# Fitting a minibinder to SsrA-binding protein

SsrA-binding protein, also called SmpB, works with tmRNA to rescue stalled bacterial ribosomes. The site considered here spans strands, loops and part of a helix, with exposed hydrophobic side chains bordered by basic ones.

Target sequence: MPKGSGKVLSQNKKANHDYFIEETYETGIVLQGTEIKSIRAGRVNLKDSFAKIERGEVFLHNMHVSPYEQGNRYNHDPLRTRKLLMHRKEINKLIGLTKEKGYSLVPLKLYLKNGFAKVLLGLGKGKKNYDKREDLKRKDAKREIERAFRDSQKGF

Starting binder, 65 residues: MSEEEYKKMLKELREMFDKYGEEEELAKYLRENPDIEMDELVSYAIIRVKNKELKDEIMQFMLDN

Modelled complex:
């Protein structure tokens, strides 16, 4: 299945508006307890969330998952930091890019693929420094990203 | 996930655990949680398994699916 394809559970519309996304990475996400049930019900918010690489691992910060009402022992901090799974080669590449060039890692969407929750992670720069010449030079990369994004929309 | 796809994935996961002598731990958890979804099971396994090589294989299993 193509990267980013599957049933979309949540989209980060603000990230797509605020960033030029140069590359995308399909990641797994390690979830706890009843978080999976809340996420499948769409009770998740990606707005203002971001990923950071810490000690060679990738962590998703500020993703809000609403509590599941059924049990005390399954309650979680709605904003707890969550581990993302990526290929080692991809992590090594991103360490360099995010360290030296001011790139940000932002989640673009959360979706179901083969029964697993996945996060499409975008490597991007904020649009506040928009440059028309730069926009034209990014046409091919943006076309690829937009195709992947449109394919996930078909799952609605 | 279809029942058939679930059974196939579960077989793969059981074989992975058996390779490291931990299949009975998985079987016990499945008996205690008969309706568990695959993503819940795999996330639980990643959190609880202490054997580093098995944990790495389970993480790769989630990533590859």
């Amino acid at each position: 299945m193509p990267k980013g394809s599957g049933k979309v559970l949540s989209q980060n519309k603000k990230a797509n508006h605020d960033y030029f996304i140069e590359e995308t990475y399909e990641t797994g996400i390690v979830l706890q307890g009843t978080e999976i049930k809340s996420i499948r019900a769409g009770r998740v918010n990606l707005k203002d969330s971001f990923a950071k690489i810490e000690r060679g691992e990738v962590f998703l910060h500020n993703m809000h998952v609403s509590p599941y009402e059924q049990g005390n022992r399954y309650n979680h901090d709605p904003l707890r930091t969550r581990k993302l799974l990526m290929h080692r080669k991809e992590i090594n590449k991103l360490i360099g890019l995010t360290k030296e060039k001011g790139y940000s890692l932002v989640p673009l969407k959360l979706y179901l693929k083969n029964g697993f929750a996945k996060v499409l992670l975008g490597l991007g720069k904020g649009k506040k420094n928009y440059d028309k010449r730069e926009d034209l030079k990014r046409k091919d990369a943006k076309r690829e990203i937009e195709r992947a994004f449109r394919d996930s929309q078909k799952g609605f | 996930m279809s029942e058939e796809e679930y059974k196939k994935m579960l077989k793969e996961l059981r074989e992975m655990f058996d390779k490291y002598g931990e299949e009975e731990e998985l079987a016990k958890y499945l008996r205690e949680n008969p309706d568990i979804e695959m993503d819940e099971l795999v996330s639980y396994a990643i959190i609880r398994v202490k054997n580093k090589e098995l944990k790495d294989e389970i993480m790769q299993f989630m990533l590859d699916n």

All structures and binding effects here are computed predictions, and experiments might show something different. Each round makes one substitution in the best design so far and is judged against that design.

## 1. Could p.Met38Phe give the binder a tighter hold?

Binder Met38, in helix 3, rests against the target's Phe116, a ring surrounded by several binder side chains. With phenylalanine at position 38, the predicted hold is looser.

The new ring still meets Phe116 but finds no additional partner. A rigid aromatic group may fit this crowded spot less comfortably than flexible methionine. Met38 stays.

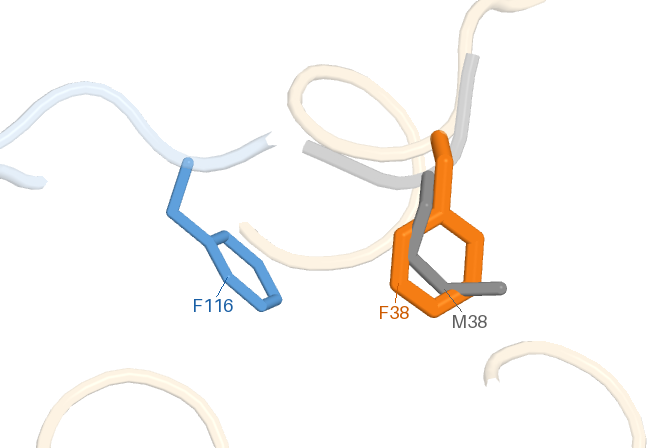
The p.Met38Phe substitution beside target Phe116, with the old side chain in gray, the new one in orange and the target in blue. These views use one predicted model apiece and draw its polar contacts as dashes; a bond that most other predictions lack is treated as absent in the text.

## 2. Will the target be bound less tightly after p.Ser43His?

Binder Ser43, also in helix 3, touches target Leu31 and forms a hydrogen bond to its backbone. Yes, the histidine variant is predicted to bind less tightly.

His43 keeps the bond and reaches target Val30 and Ile36. Elsewhere, binder Leu63 picks up target Thr27, while binder Asp39 loses Ile36. Accommodating the ring may displace its neighbors, so extra contacts need not mean a better fit. Serine is kept.

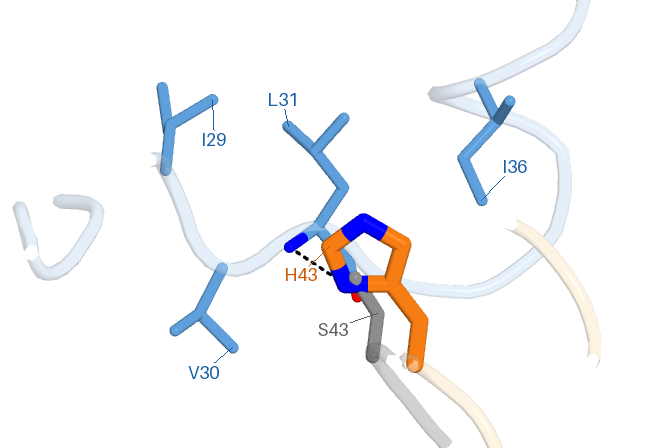
The p.Ser43His substitution with target Ile29, Val30, Leu31 and Ile36.

## 3. Would p.Ser43Leu hurt the binder's grip?

The same serine, with its bond to target Leu31, now gives way to a purely hydrophobic side chain. Yes, it would weaken the modelled binding.

Leu43 touches Leu31 but cannot supply the hydrogen bond. Binder Asp39 and Glu40 also lose target Ile36, and binder Ile46 loses Val30, suggesting that helix 3 sits less snugly. The substitution is dropped.

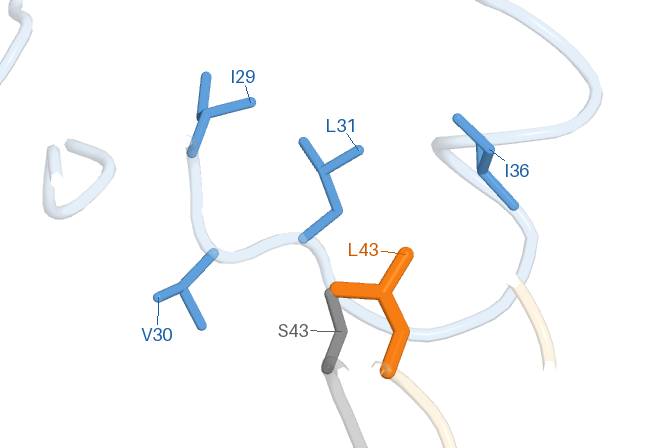
The p.Ser43Leu substitution near target Val30, Leu31 and Ile36.

## 4. Can p.Met38Val be regarded as beneficial?

This round shortens the binder methionine that lies against target Phe116. No, the change is predicted to be detrimental.

Val38 still reaches the ring, but the backbone of binder Leu63 loses its hydrogen bond to target Lys118. Valine branches close to the backbone and is less at home in a helix, which could disturb the local packing. The starting design remains the best so far.

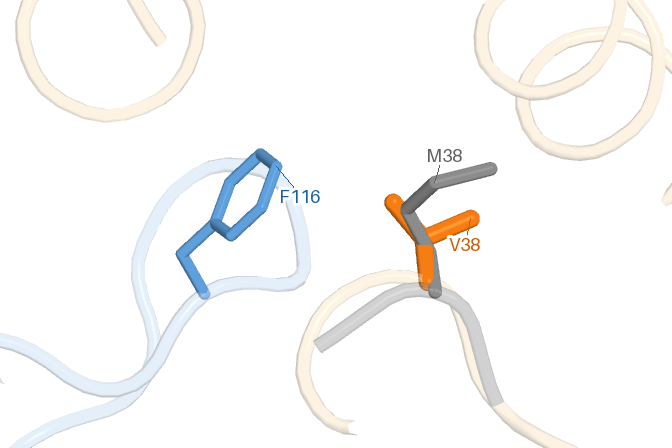
The p.Met38Val substitution next to target Phe116.

## 5. Does p.Val42Leu leave binding unchanged?

Binder Val42 sits one helical turn from Met38 and also touches target Phe116. No, computed binding goes down with leucine.

Leu42 keeps that contact and binder Met1 joins it, but binder Asn65 loses its backbone hydrogen bond to target Asn114. One extra carbon may be enough to rearrange the cluster around the ring. Valine stays.

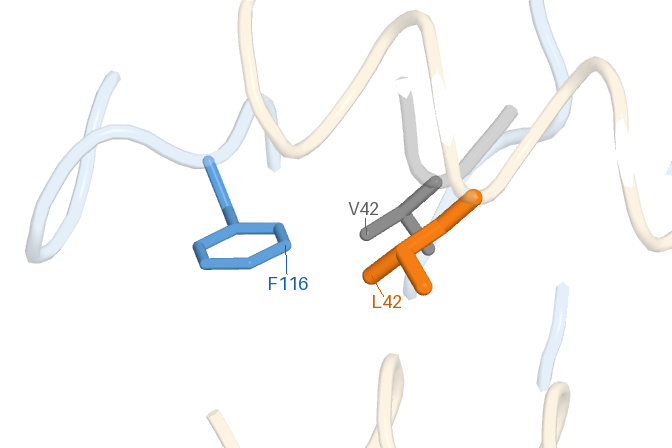
The p.Val42Leu substitution beside target Phe116.

## 6. Is p.Asn65Glu a neutral change?

Asn65, the binder's last residue, leans on target Phe116 and bonds through its backbone to Asn114. Yes, the change is predicted to be about neutral.

Glu65 has no lasting contact with the target. Binder Ile46 and Met59 lose contacts and Leu63 loses its hydrogen bond, while binder Glu37, Glu40 and Ser43 gain target Ile36, Gly33 and Val30, respectively. These shifts may offset one another, or the terminus may simply contribute little. Asn65 is retained.

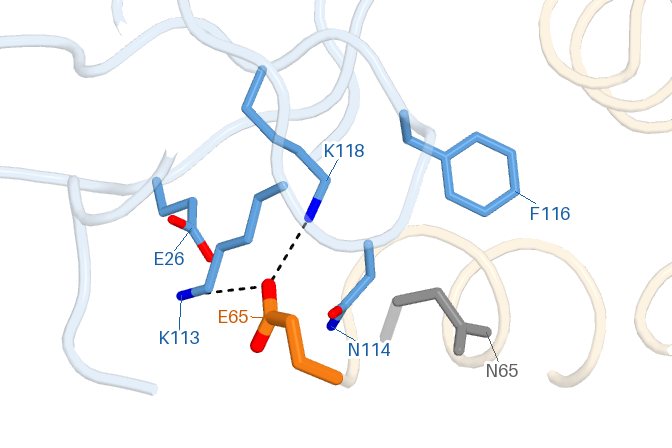
The p.Asn65Glu substitution with target residues including Asn114, Phe116 and Lys118.

## 7. Will the target be held less tightly after p.Leu63Phe?

Binder Leu63, in helix 4, contacts target Met86 and His87, and its backbone bonds to Lys118. Yes, the predicted binding is weaker.

Phe63 adds target Leu85 to those two packing partners but gives up the hydrogen bond. Binder Ser43, Ile46 and Met59 lose their packing against target Leu31, Val30 and Leu85, respectively. The bulky ring plausibly pushes both helices out of position, and it is not carried forward.

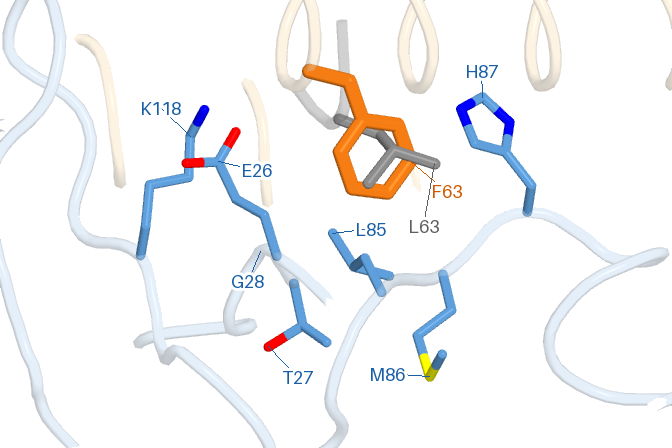
The p.Leu63Phe substitution among target residues including Leu85, Met86, His87 and Lys118.

## 8. Would p.Met9Ser hurt the binder's grip?

Binder Met9 reaches from helix 1 to target Phe116. No, with serine here binding is expected to hold roughly steady.

Ser9 makes no consistent contact with the target, and the other contacts persist. Met9 therefore seems a peripheral member of the Phe116 cluster. With no clear gain, the design stays as it is.

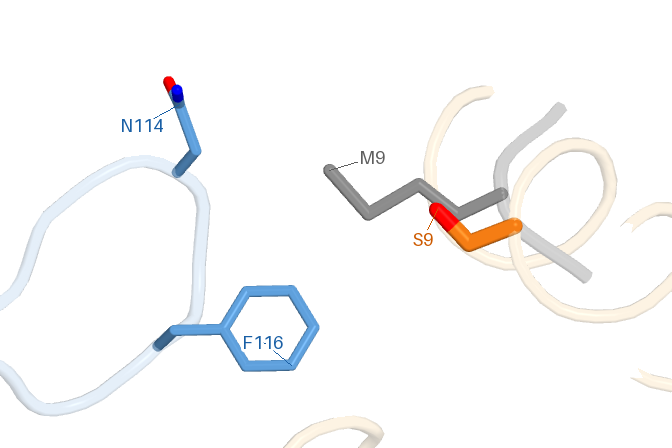
The p.Met9Ser substitution with target Asn114 and Phe116.

## 9. Could p.Ser43Asn tighten the hold?

Binder Ser43, hydrogen-bonded to the backbone of target Leu31, is exchanged for a small amide. No, the modelled hold stays similar.

Asn43 keeps the bond and touches Leu31 and Ile36. Binder Leu63 gains target Thr27 and binder Asp39 loses Ile36, just as with histidine, so those shifts alone cannot explain round 2. Asparagine is probably tolerated because it provides the bond with less bulk. Ser43 remains.

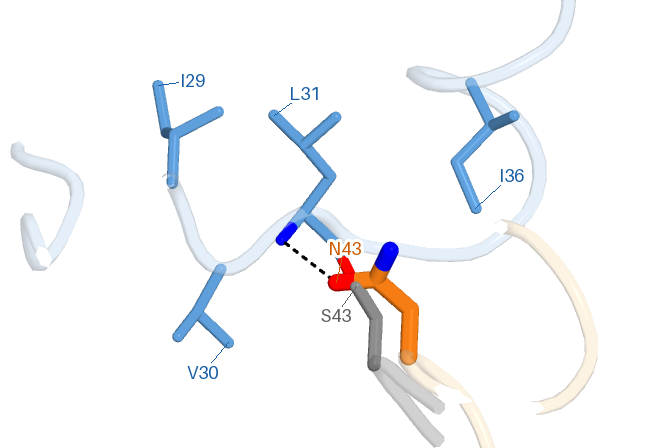
The p.Ser43Asn substitution alongside target Val30, Leu31 and Ile36.

## 10. Is p.Ser43Val beneficial for engaging the target?

Valine is compact, but lacks the hydroxyl that binder Ser43 offers to the backbone of target Leu31. No, it is computed to be detrimental.

Val43 touches only target Ile36, and binder Ile46 loses Val30. Taken together, the four variants suggest that position 43 needs both modest size and a hydrogen-bonding group. Serine again stays.

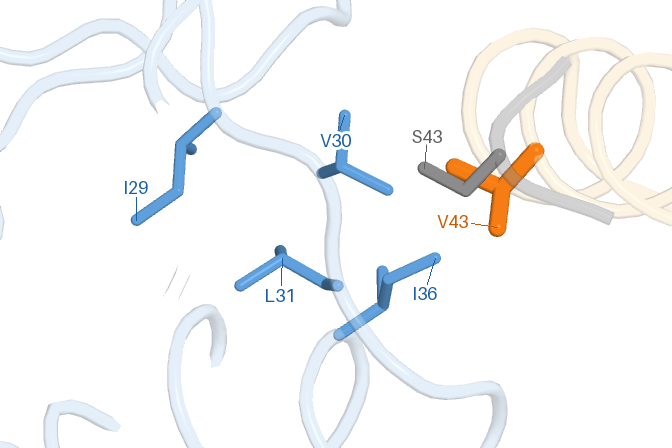
The p.Ser43Val substitution with target Ile29, Val30, Leu31 and Ile36.

## 11. Does p.Leu63Ile leave binding unchanged?

Binder Leu63 lies against target Met86 and His87, with a backbone bond to Lys118, and isoleucine moves its branch point without changing its size. No, predicted binding goes up.

Ile63 touches Leu85 as well as Met86 and His87, although the Lys118 bond is absent here, and binder Met62 gains target Gly28. Phenylalanine reaches the same three residues, so the likely advantage is that isoleucine does so without costing packing elsewhere. This becomes the best design so far.

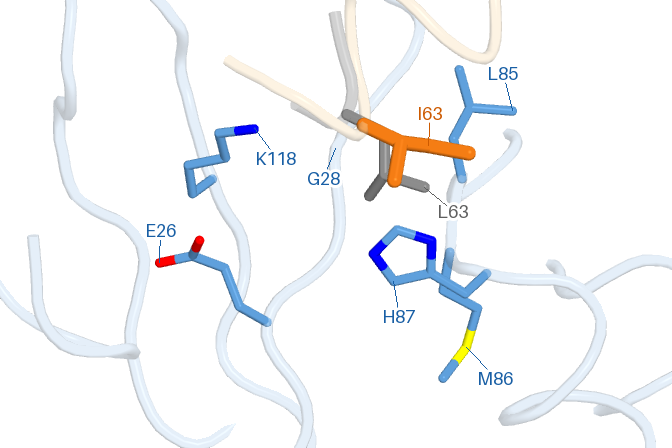
The p.Leu63Ile substitution with target residues including Gly28, Leu85, Met86 and His87.

## 12. Is p.Ile47Arg neutral as far as binding goes?

In the current design, binder Ile47 in helix 3 touches only target Val30. No, the substitution is predicted to be beneficial.

Arg47 keeps Val30, reaches Gln32 and forms a hydrogen bond to the Leu31 backbone. Binder Asp39 trades its salt bridge with target Arg40 for a bond to the backbone of Ala117, and binder Glu40 loses Ile36. Arginine probably suits this spot because its long stem preserves the packing while its polar tip finds exposed backbone. Arg47 is carried forward with Ile63.

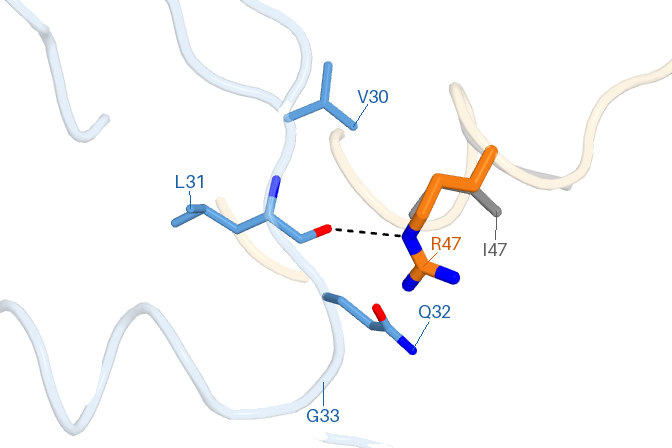
The p.Ile47Arg substitution beside target Val30, Leu31, Gln32 and Gly33.

## 13. Will the target be bound less tightly after p.Met62Trp?

Binder Met62, in helix 4, nestles among target Gly28, Leu85 and Phe116, and its backbone bonds to Lys118. Yes, predicted binding is far weaker.

No reliable arrangement of the complex emerges, so there are no new contacts to interpret. A reasonable guess is that tryptophan is too large for the space methionine fills. Met62 is kept.

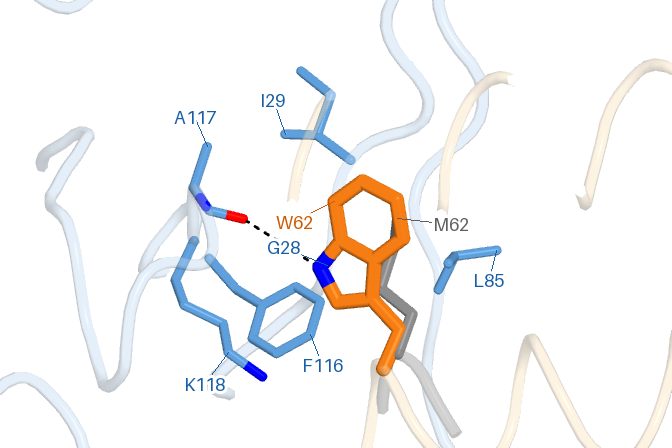
The p.Met62Trp substitution with target residues including Gly28, Leu85 and Phe116.

## 14. Would p.Met62Lys hurt the binder's grip?

Lysine is long and flexible, like the binder methionine it replaces among target Gly28, Leu85 and Phe116, but it is charged. Yes, it is expected to weaken binding.

Lys62 loses Gly28 but retains Leu85, Phe116 and the Lys118 bond, and adds a hydrogen bond to the backbone of target Ile29. Binder Ile63 also gains a backbone bond to Lys118. These additions probably fail to repay the cost of putting a charge in hydrophobic surroundings. Methionine stays.

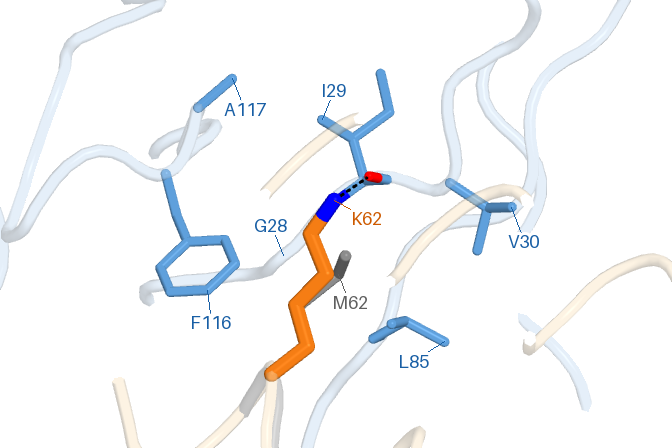
The p.Met62Lys substitution near target Gly28, Ile29, Leu85 and Phe116.

## 15. Could p.Glu37Asp give the binder a tighter hold?

Binder Glu37, in the loop before helix 3, forms a salt bridge with target Arg40. Yes, the shorter acid gives a tighter predicted hold.

Asp37 preserves the salt bridge and also rests against target Ile36. With one fewer rotatable bond, it may give up less freedom on pairing with Arg40, and aspartate often stabilizes the start of a helix. Asp37 joins the best design so far.

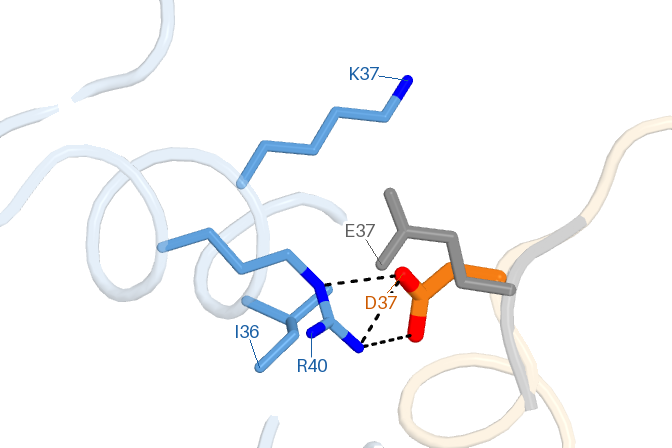
The p.Glu37Asp substitution with target Ile36, Lys37 and Arg40.

## 16. Can p.Met38Leu be regarded as beneficial?

Binder Met38, still against target Phe116, is replaced by a hydrophobic residue of similar volume. No, the computed effect is inconsequential.

Leu38 maintains the contact, binder Phe61 gains one with Phe116, and binder Met9 loses target Asn114. Leucine likely mimics methionine's reach better than phenylalanine or valine does. Met38 is retained.

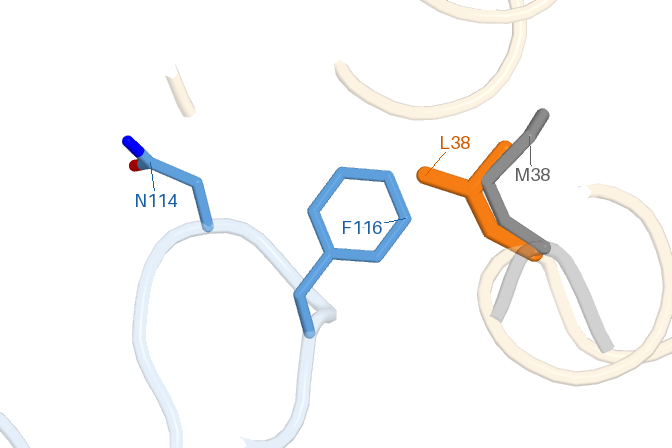
The p.Met38Leu substitution beside target Asn114 and Phe116.

## The resulting design and what the target wants

The best design overall combines p.Glu37Asp, p.Ile47Arg and p.Leu63Ile. It is predicted to bind far better than the starting design, and its interface is modelled with confidence.

Final sequence: MSEEEYKKMLKELREMFDKYGEEEELAKYLRENPDIDMDELVSYAIRRVKNKELKDEIMQFMIDN

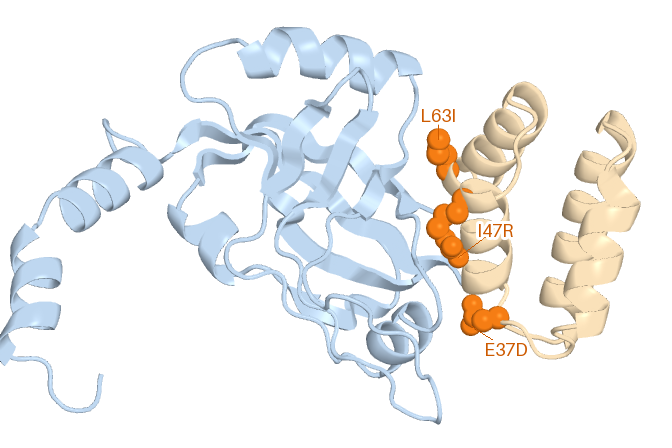
The final complex, with the target in pale blue, the binder in pale orange and the side chains that differ from the start as orange spheres.

The predictions favor closely sized hydrophobic side chains over target Phe116 and Leu85. On the binder, that means methionine or leucine at 38, valine at 42, methionine at 62 and isoleucine at 63. Binder Met9 and Asn65 appear less important, since each can be replaced with little predicted effect.

Beside this patch, the predictions favor hydrogen bonds to the backbone of target Leu31, from a small polar residue at binder position 43 (serine or asparagine) and arginine at 47. A short acid at 37 suits target Arg40 and Ile36.

They argue against the aromatic replacements tried at binder positions 38, 43, 62 and 63, above all tryptophan at 62. Also disfavored are lysine at 62, nonpolar residues at 43, valine at 38 and leucine at 42. At this site, a new contact seems to help only when the side chain making it suits the space and polarity around it.